Engineer: The target is the CI repressor from Rhodobacterales, possibly just one domain of it: MKNLIHIWPTVADLADDLGLPYQTVHSWTARGIPAKRYAEIITAARRKGHALSFEDLAGPLDNEDAA

The starting binder is a nanobody, numbered sequentially along its chain: QVQLVESGGGPVEAGGSLRLSCAASGRTSSIYLMAWFRQAPGKEREFLSVLNWRSGSTSIADSVKGRFTMSRDPAKITVYLQMNGLKPEDTAVYYCAALSKPYAFGLIFLEDFSDWGQGTQVTVSS

Backbone model:
Amino acid sequence: MKNLIHIWPTVADLADDLGLPYQTVHSWTARGIPAKRYAEIITAARRKGHALSFEDLAGPLDNEDAA
Amino acid sequence: QVQLVESGGGPVEAGGSLRLSCAASGRTSSIYLMAWFRQAPGKEREFLSVLNWRSGSTSIADSVKGRFTMSRDPAKITVYLQMNGLKPEDTAVYYCAALSKPYAFGLIFLEDFSDWGQGTQVTVSS
Repeated sequence: MKNLIHIWPTVADLADDLGLPYQTVHSWTARGIPAKRYAEIITAARRKGHALSFEDLAGPLDNEDAA
Repeated sequence: QVQLVESGGGPVEAGGSLRLSCAASGRTSSIYLMAWFRQAPGKEREFLSVLNWRSGSTSIADSVKGRFTMSRDPAKITVYLQMNGLKPEDTAVYYCAALSKPYAFGLIFLEDFSDWGQGTQVTVSS
């Protein structure tokens, strides 16, 4: 499973590339990425020279407690 | 707060190996993730690996996969970075960091790591 930190080191980097509010993107760190956002994230990654697939974003989430 | 102390850096010849250590103290029961980063002069801080503290599972950046391995000693509250096949481009300050908040998997950002060590220098000569 991939992490996105090497493409977007900060929440602001990802939010800026997606044109979304910081708090919206930051909320995904607790809730996961909404499936409706996958295509936008894949497109943004491609603009930065990175290939992501839907499976990279929707693959098995770690079942880590978010507590 | 968690205090992190890296050790094990130093000069090494190309092709050699080093094992870095990061000992954690303080509020260590709050740790969810431990990670290794590095920063070469004039470059941005680069993610290397992350370890889930509870499960022991790890993820390694593609750039060092096959050469670097992350592990832990839960009794000493210490994580390690075993670095093999070292190259001059691995020369950097290596940092240990701790994330002490809940997180969604895969969405790990620099600002989520609340505690950082002082760094340990690794210098790889040809």

Where do they meet?

Analyst: Mostly along the binder's CDR3. Its L107 rests against target L4, W28, T29 and I33, and its F109 against target W8 through V11, L14 and T29. Binder A104, L110 and E111 hydrogen-bond to the backbone of target T29, P9 and V11, respectively. Binder F105 meets target L61, while framework residues F37 and F47 cover target I5. All structures and all gains, losses and ties here are computed, not measured.

Engineer: Is the R54A variant worse at binding than the starting design?

Analyst: No, they're predicted to be comparable. R54, in CDR2, only grazes target D65, and alanine loses that touch. The opposite charges apparently contribute little, and the starting design stays.

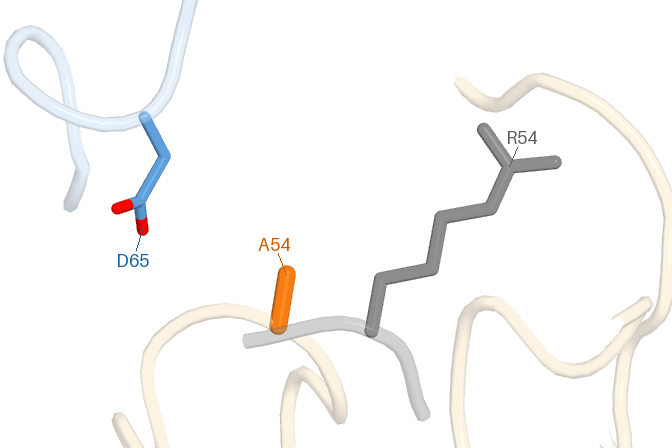
R54A beside target D65, with the old side chain in gray, the new one in orange and target residues in blue. These views use one predicted model apiece and draw its polar contacts as dashes; the text follows the consensus of the predictions, so the two can differ.

Engineer: Is binding better after A104G, or not?

Analyst: Better, yes, by prediction. This CDR3 alanine has a backbone hydrogen bond to target T29 and leans on A30; glycine keeps neither. The pose shifts, and binder F47, V50 and S59 gain target P9, I5 and H6, respectively. Binder F37 leaves I5, F47 leaves N3, and L110 stops pressing against P9. Glycine's flexibility may allow a better overall seating. This variant becomes the current lead.

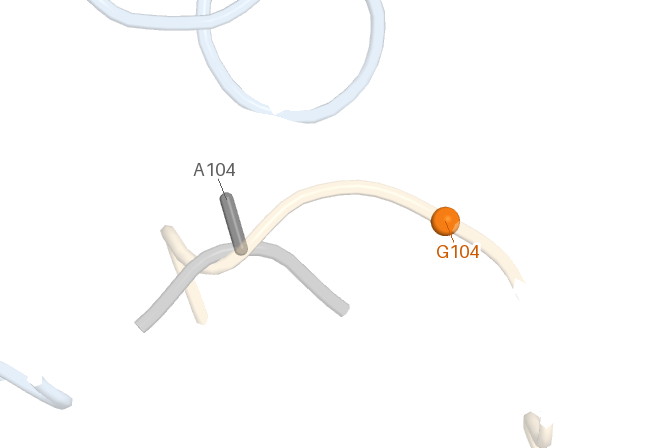
A104G, with the old binder laid onto the new pose and no target residue near enough to draw.

Engineer: How would you describe the impact of S59Y on binding?

Analyst: Strongly negative, the predictions say. S59, in CDR2, lies against target H6, and tyrosine reaches N3 as well. Binder E111 also gains a hydrogen bond to target Y22. But binder F47 and V50 lose target P9 and I5, and binder D62 loses its hydrogen bond to target H50. The ring may be too bulky for this seating.

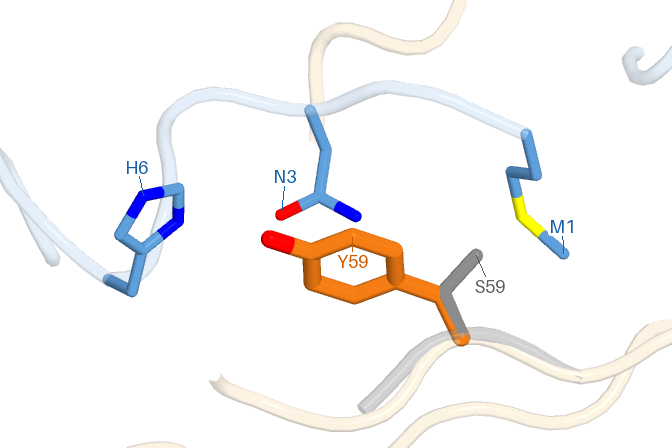
S59Y near target M1, N3 and H6, with the old binder laid onto the new pose.

Engineer: What's the binding verdict on S59N?

Analyst: Indifferent: no real change is predicted. Asparagine meets target H6 just as serine does, suggesting that a modest polar side chain fits where tyrosine doesn't. The current lead keeps serine.

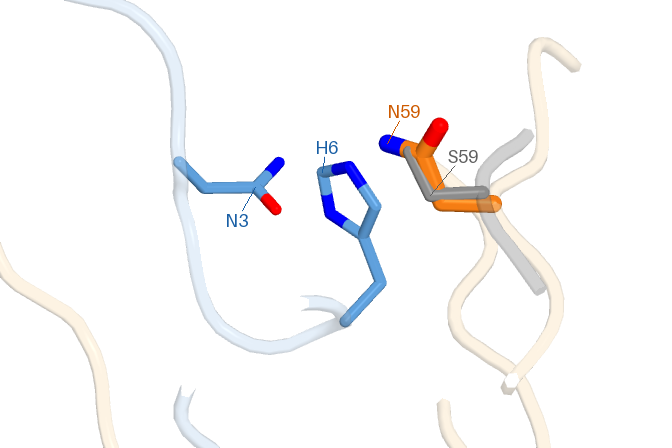
S59N with target N3 and H6.

Engineer: Is the F113L variant worse at binding than the current lead?

Analyst: Yes, far worse in the model. Both side chains at this CDR3 position merely brush target I5. Elsewhere, binder L110 regains target P9 and E111 bonds to target Y22, but the F47, V50 and S59 contacts that came with A104G disappear. The phenylalanine may support the loop's shape.

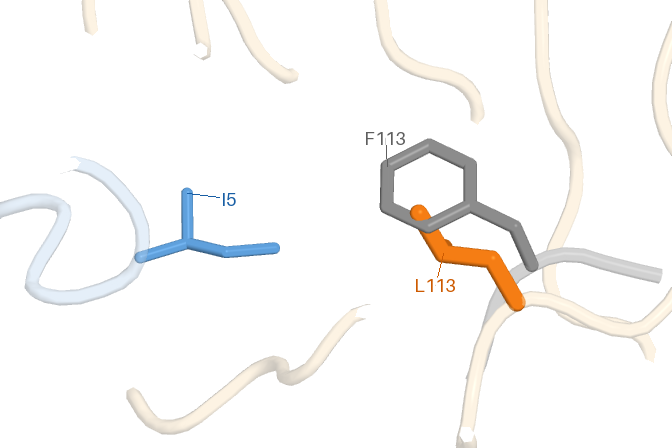
F113L next to target I5.

Engineer: Is binding better after F113I, or not?

Analyst: It's not; it's predicted to be much worse. Isoleucine loses even the light touch on target I5, and the pose moves. The gains and losses seen with leucine recur, and binder F37 returns to I5. Both replacements are hydrophobic, so the ring's size or shape probably matters.

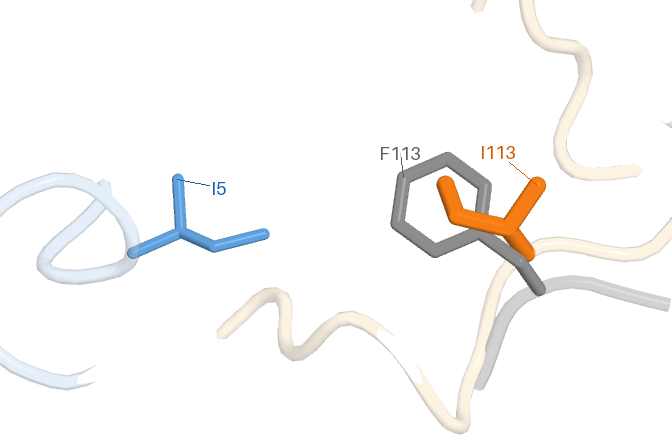
F113I next to target I5.

Engineer: How would you describe the impact of F105L on binding?

Analyst: Very negative, most likely. In CDR3, phenylalanine lies against target L61, whereas leucine meets P60 in a shifted pose. Binder V50 moves from target I5 to M1, F37 picks up I5, and I108 picks up N3. Binder F47 and S59 lose target P9 and H6. The broad ring may help hold the more favorable orientation.

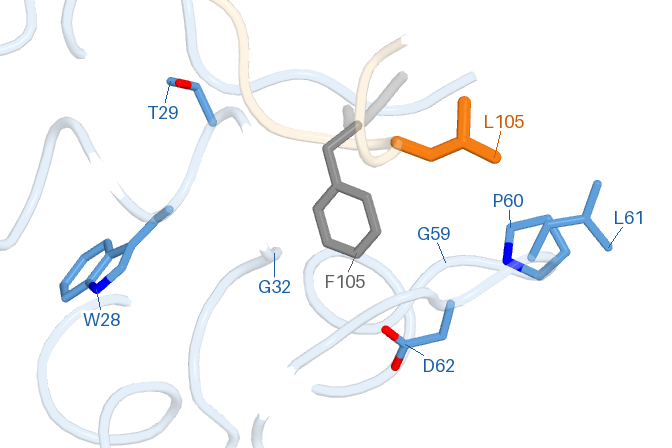
F105L among target residues including W28, T29, P60 and L61.

Engineer: What's the binding verdict on F109Q?

Analyst: Unfavorable: much weaker predicted binding. F109, in CDR3, fills a largely nonpolar patch formed by target W8, P9, T10, V11, L14 and T29. With glutamine, the complex can't be placed reliably, so its contacts are unknown. A polar amide is presumably a poor substitute for a ring there.

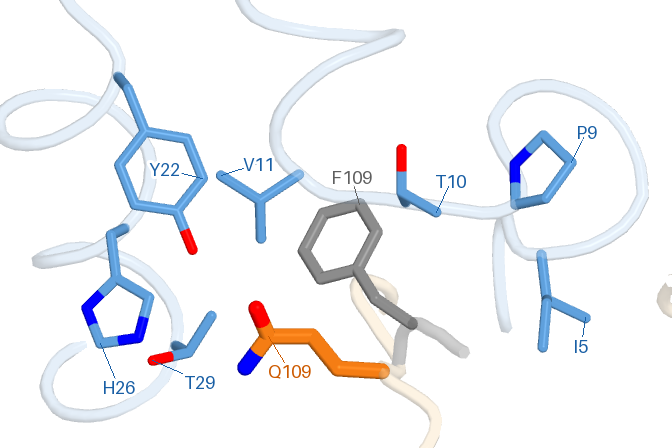
F109Q with target residues including P9, T10, V11 and T29.

Engineer: Is the L110M variant worse at binding than the current lead?

Analyst: No, it's predicted to be better. This CDR3 position keeps its backbone hydrogen bond to target P9, and methionine adds contact with T10. Its longer, unbranched side chain may reach surface that leucine misses. The current lead is now A104G/L110M.

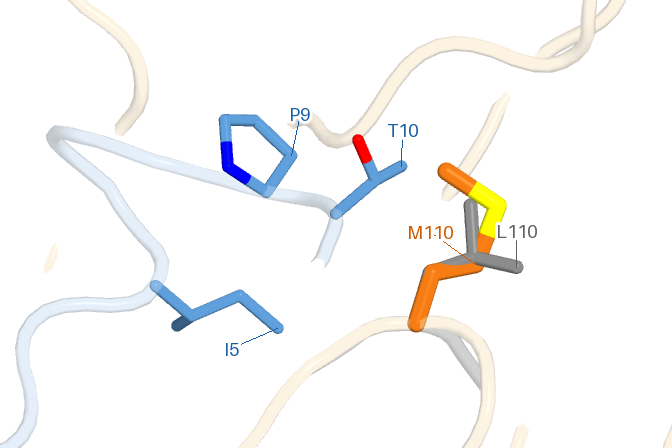
L110M with target I5, P9 and T10.

Engineer: Is binding better after E111F, or not?

Analyst: No, it's computed to be worse. The CDR3 glutamate lies along target T10 and V11 and hydrogen-bonds to V11's backbone. Phenylalanine touches V11 and H26, but its ring can't make that bond. Binder M110 also loses target T10, though I108 gains target L61. The polar attachment seems worth more than the new nonpolar contact.

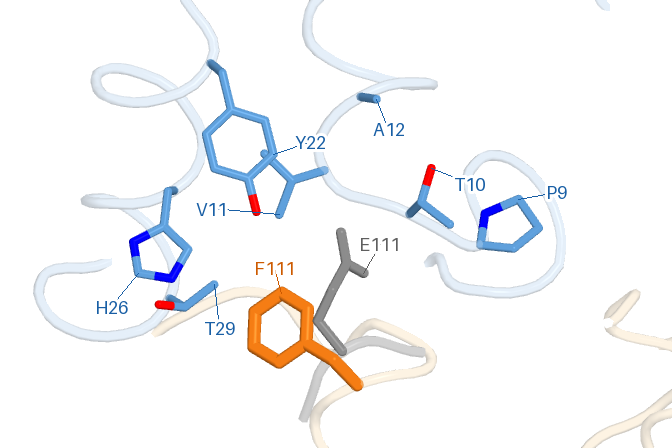
E111F with target residues including T10, V11, Y22 and H26.

Engineer: How would you describe the impact of I108V on binding?

Analyst: Positive, most likely. Isoleucine at this CDR3 position skims target I5, and the smaller valine skims N3 and I5. Binder E111 gains the hydrogen bond to target Y22, but that also appears in much poorer variants, so the contacts don't fully explain the gain. The edit joins the current lead, now A104G/I108V/L110M.

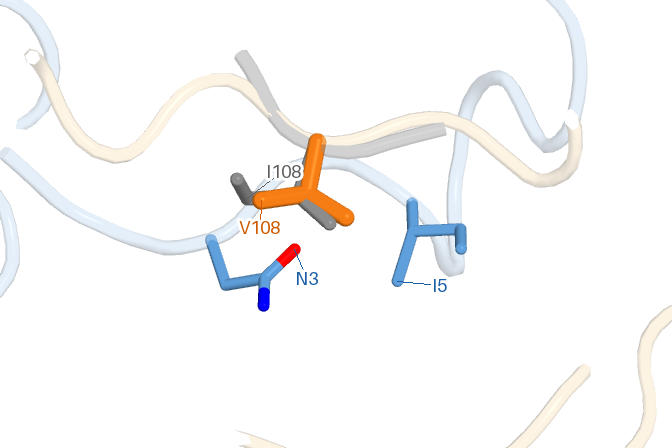
I108V with target N3 and I5.

Engineer: What's the binding verdict on K101R?

Analyst: Indifferent, with no real change expected. Neither residue at this CDR3 position makes lasting contact with the target, and the positive charge is preserved. Lysine stays.

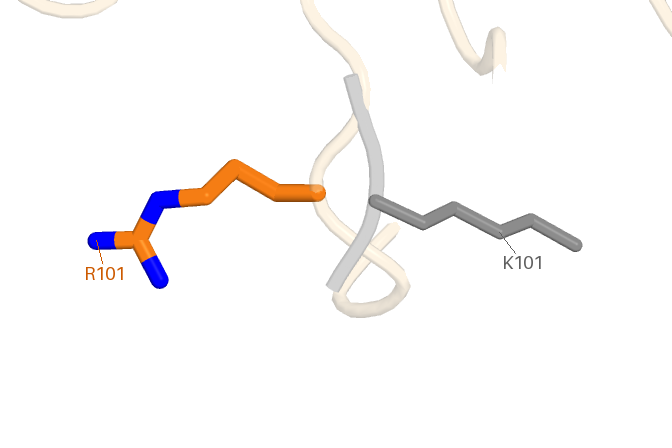
K101R, with no target residue close enough to show.

Engineer: Is R54A, made on the current lead, worse at binding than that lead?

Analyst: No, they're again comparable in the model. The arginine now brushes target D65 and A67, and alanine reaches neither. Binder L107 also loses a contact with target M1. None of these seems essential, and the edit isn't kept.

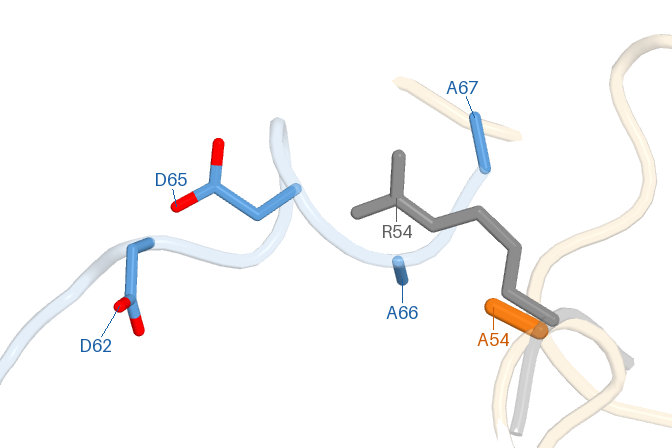
R54A near target D62, D65, A66 and A67.

Engineer: Is binding better after Y32L, or not?

Analyst: Not better; the prediction is worse. Y32, in CDR1, lightly touches target L61, and leucine doesn't. Binder L107 loses target M1, but that happens harmlessly with R54A. Such small changes explain little, though the tyrosine might brace the neighboring loops.

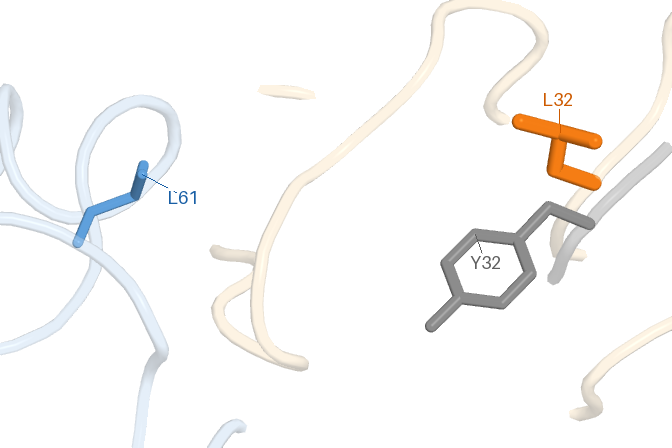
Y32L beside target L61.

Engineer: How would you describe the impact of L107F on binding?

Analyst: Sharply negative, by prediction. This CDR3 leucine nestles among target M1, L4, W28, T29 and I33. Phenylalanine retains L4, W28 and I33 but loses M1 and T29. Both are hydrophobic, so the likely trouble is a larger, rigid ring in a space shaped for leucine.

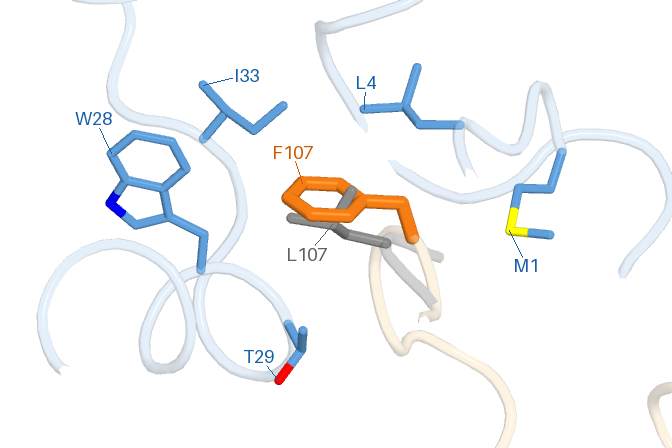
L107F among target M1, L4, W28, T29 and I33.

Engineer: What's the binding verdict on V50R?

Analyst: Unfavorable: far weaker modelled binding. Valine, in CDR2, makes a nonpolar contact with target I5. Arginine trades it for contact with N3 and a salt bridge to D65, while binder L107 loses target M1. The salt bridge apparently can't repay putting a long, charged side chain in this hydrophobic spot.

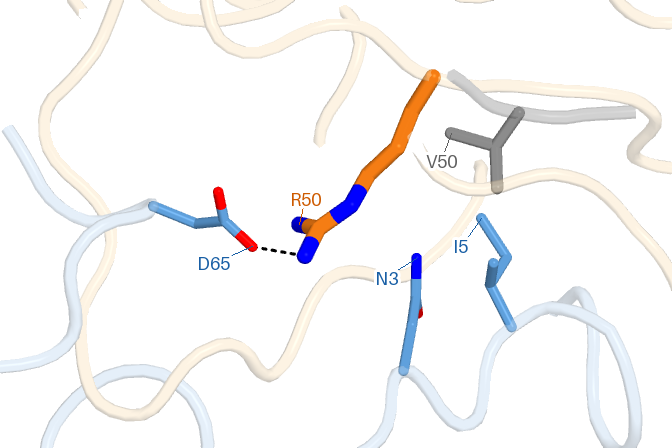
V50R with target N3, I5 and D65.

Engineer: Is the Y103R variant worse at binding than the current lead?

Analyst: No, they're expected to be about equal. This CDR3 tyrosine has no persistent target contact. Arginine just reaches target D62 and E64, and binder F105 gains target T29. Those acidic residues may be too exposed to water to reward a glancing positive charge. Tyrosine stays.

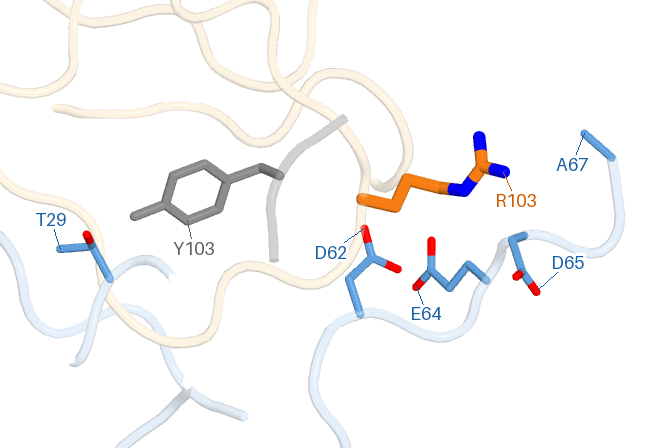
Y103R with target residues including T29, D62 and E64.

Engineer: Is binding better after M110Y, or not?

Analyst: No, predicted binding is weaker. Tyrosine keeps both the backbone hydrogen bond to target P9 and the contact with T10, and binder R54 gains target E64. The contacts don't account for the drop; perhaps the stiff ring adapts less well than methionine.

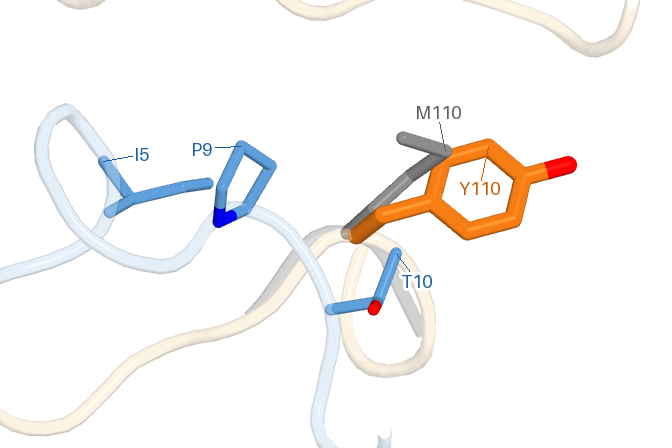
M110Y with target I5, P9 and T10.

Engineer: How would you describe the impact of F109G on binding?

Analyst: Severely negative, most likely. In the current lead, F109 touches target V25 as well as W8 through V11, L14 and T29. Glycine removes the side chain, and no trustworthy arrangement of the complex emerges. Together with glutamine, this suggests that the ring is an anchor.

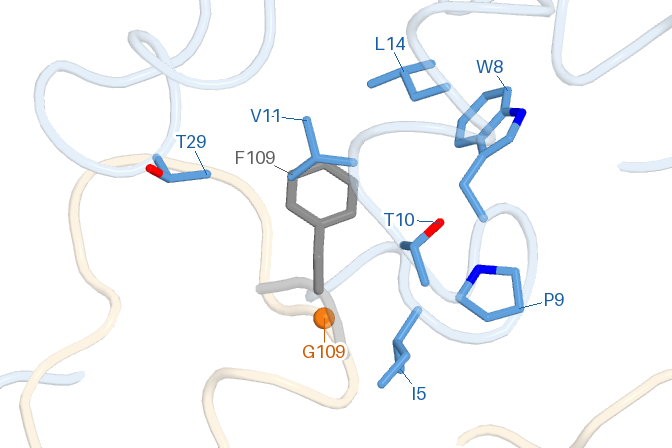
F109G with target residues including W8, P9, V11, L14 and T29.

Engineer: Which design comes out best overall?

Analyst: A104G/I108V/L110M, which is predicted to bind far better than the start, with a confidently modelled interface: QVQLVESGGGPVEAGGSLRLSCAASGRTSSIYLMAWFRQAPGKEREFLSVLNWRSGSTSIADSVKGRFTMSRDPAKITVYLQMNGLKPEDTAVYYCAALSKPYGFGLVFMEDFSDWGQGTQVTVSS

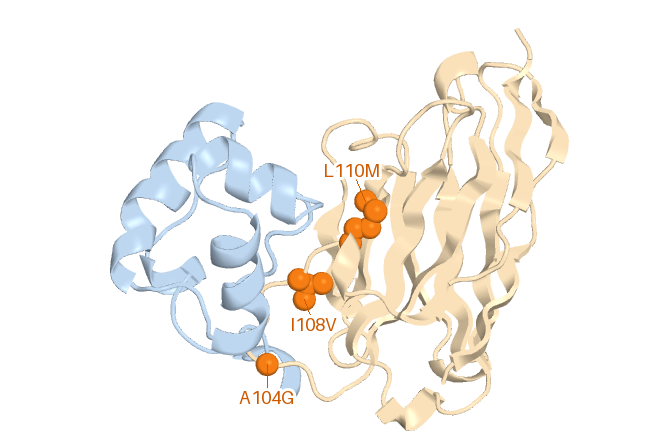
The whole final complex, with the target in pale blue, the binder in pale orange and the side chains that differ from the start as orange spheres.

Engineer: So what does this target want from a binder?

Analyst: The predictions favor a hydrophobic CDR3 core of the right shape: phenylalanine at binder 109 against target W8 through V11, L14, V25 and T29, and leucine at 107 against target L4, W28, T29 and I33. Next to these, they favor flexible methionine at 110, lying on target T10 with its backbone bonded to P9, and glutamate at 111, hydrogen-bonding to target Y22 and the V11 backbone.

Around that core, they favor binder F47 and V50 covering target I5, and serine or asparagine at 59 beside target H6. Glycine at 104 and valine at 108 score on fit rather than any obvious contact of their own, as far as one can infer. The rings of binder F105, now against target A30 and G32, and of F113 and Y32 are best kept, although the latter two show little direct contact.

The predictions disfavor removing the ring at 109, adding rings at 59, 107, 110 or 111, and placing arginine at 50. Adding or removing positive charge near the target's acidic tail, at binder 103 or 54, makes little predicted difference.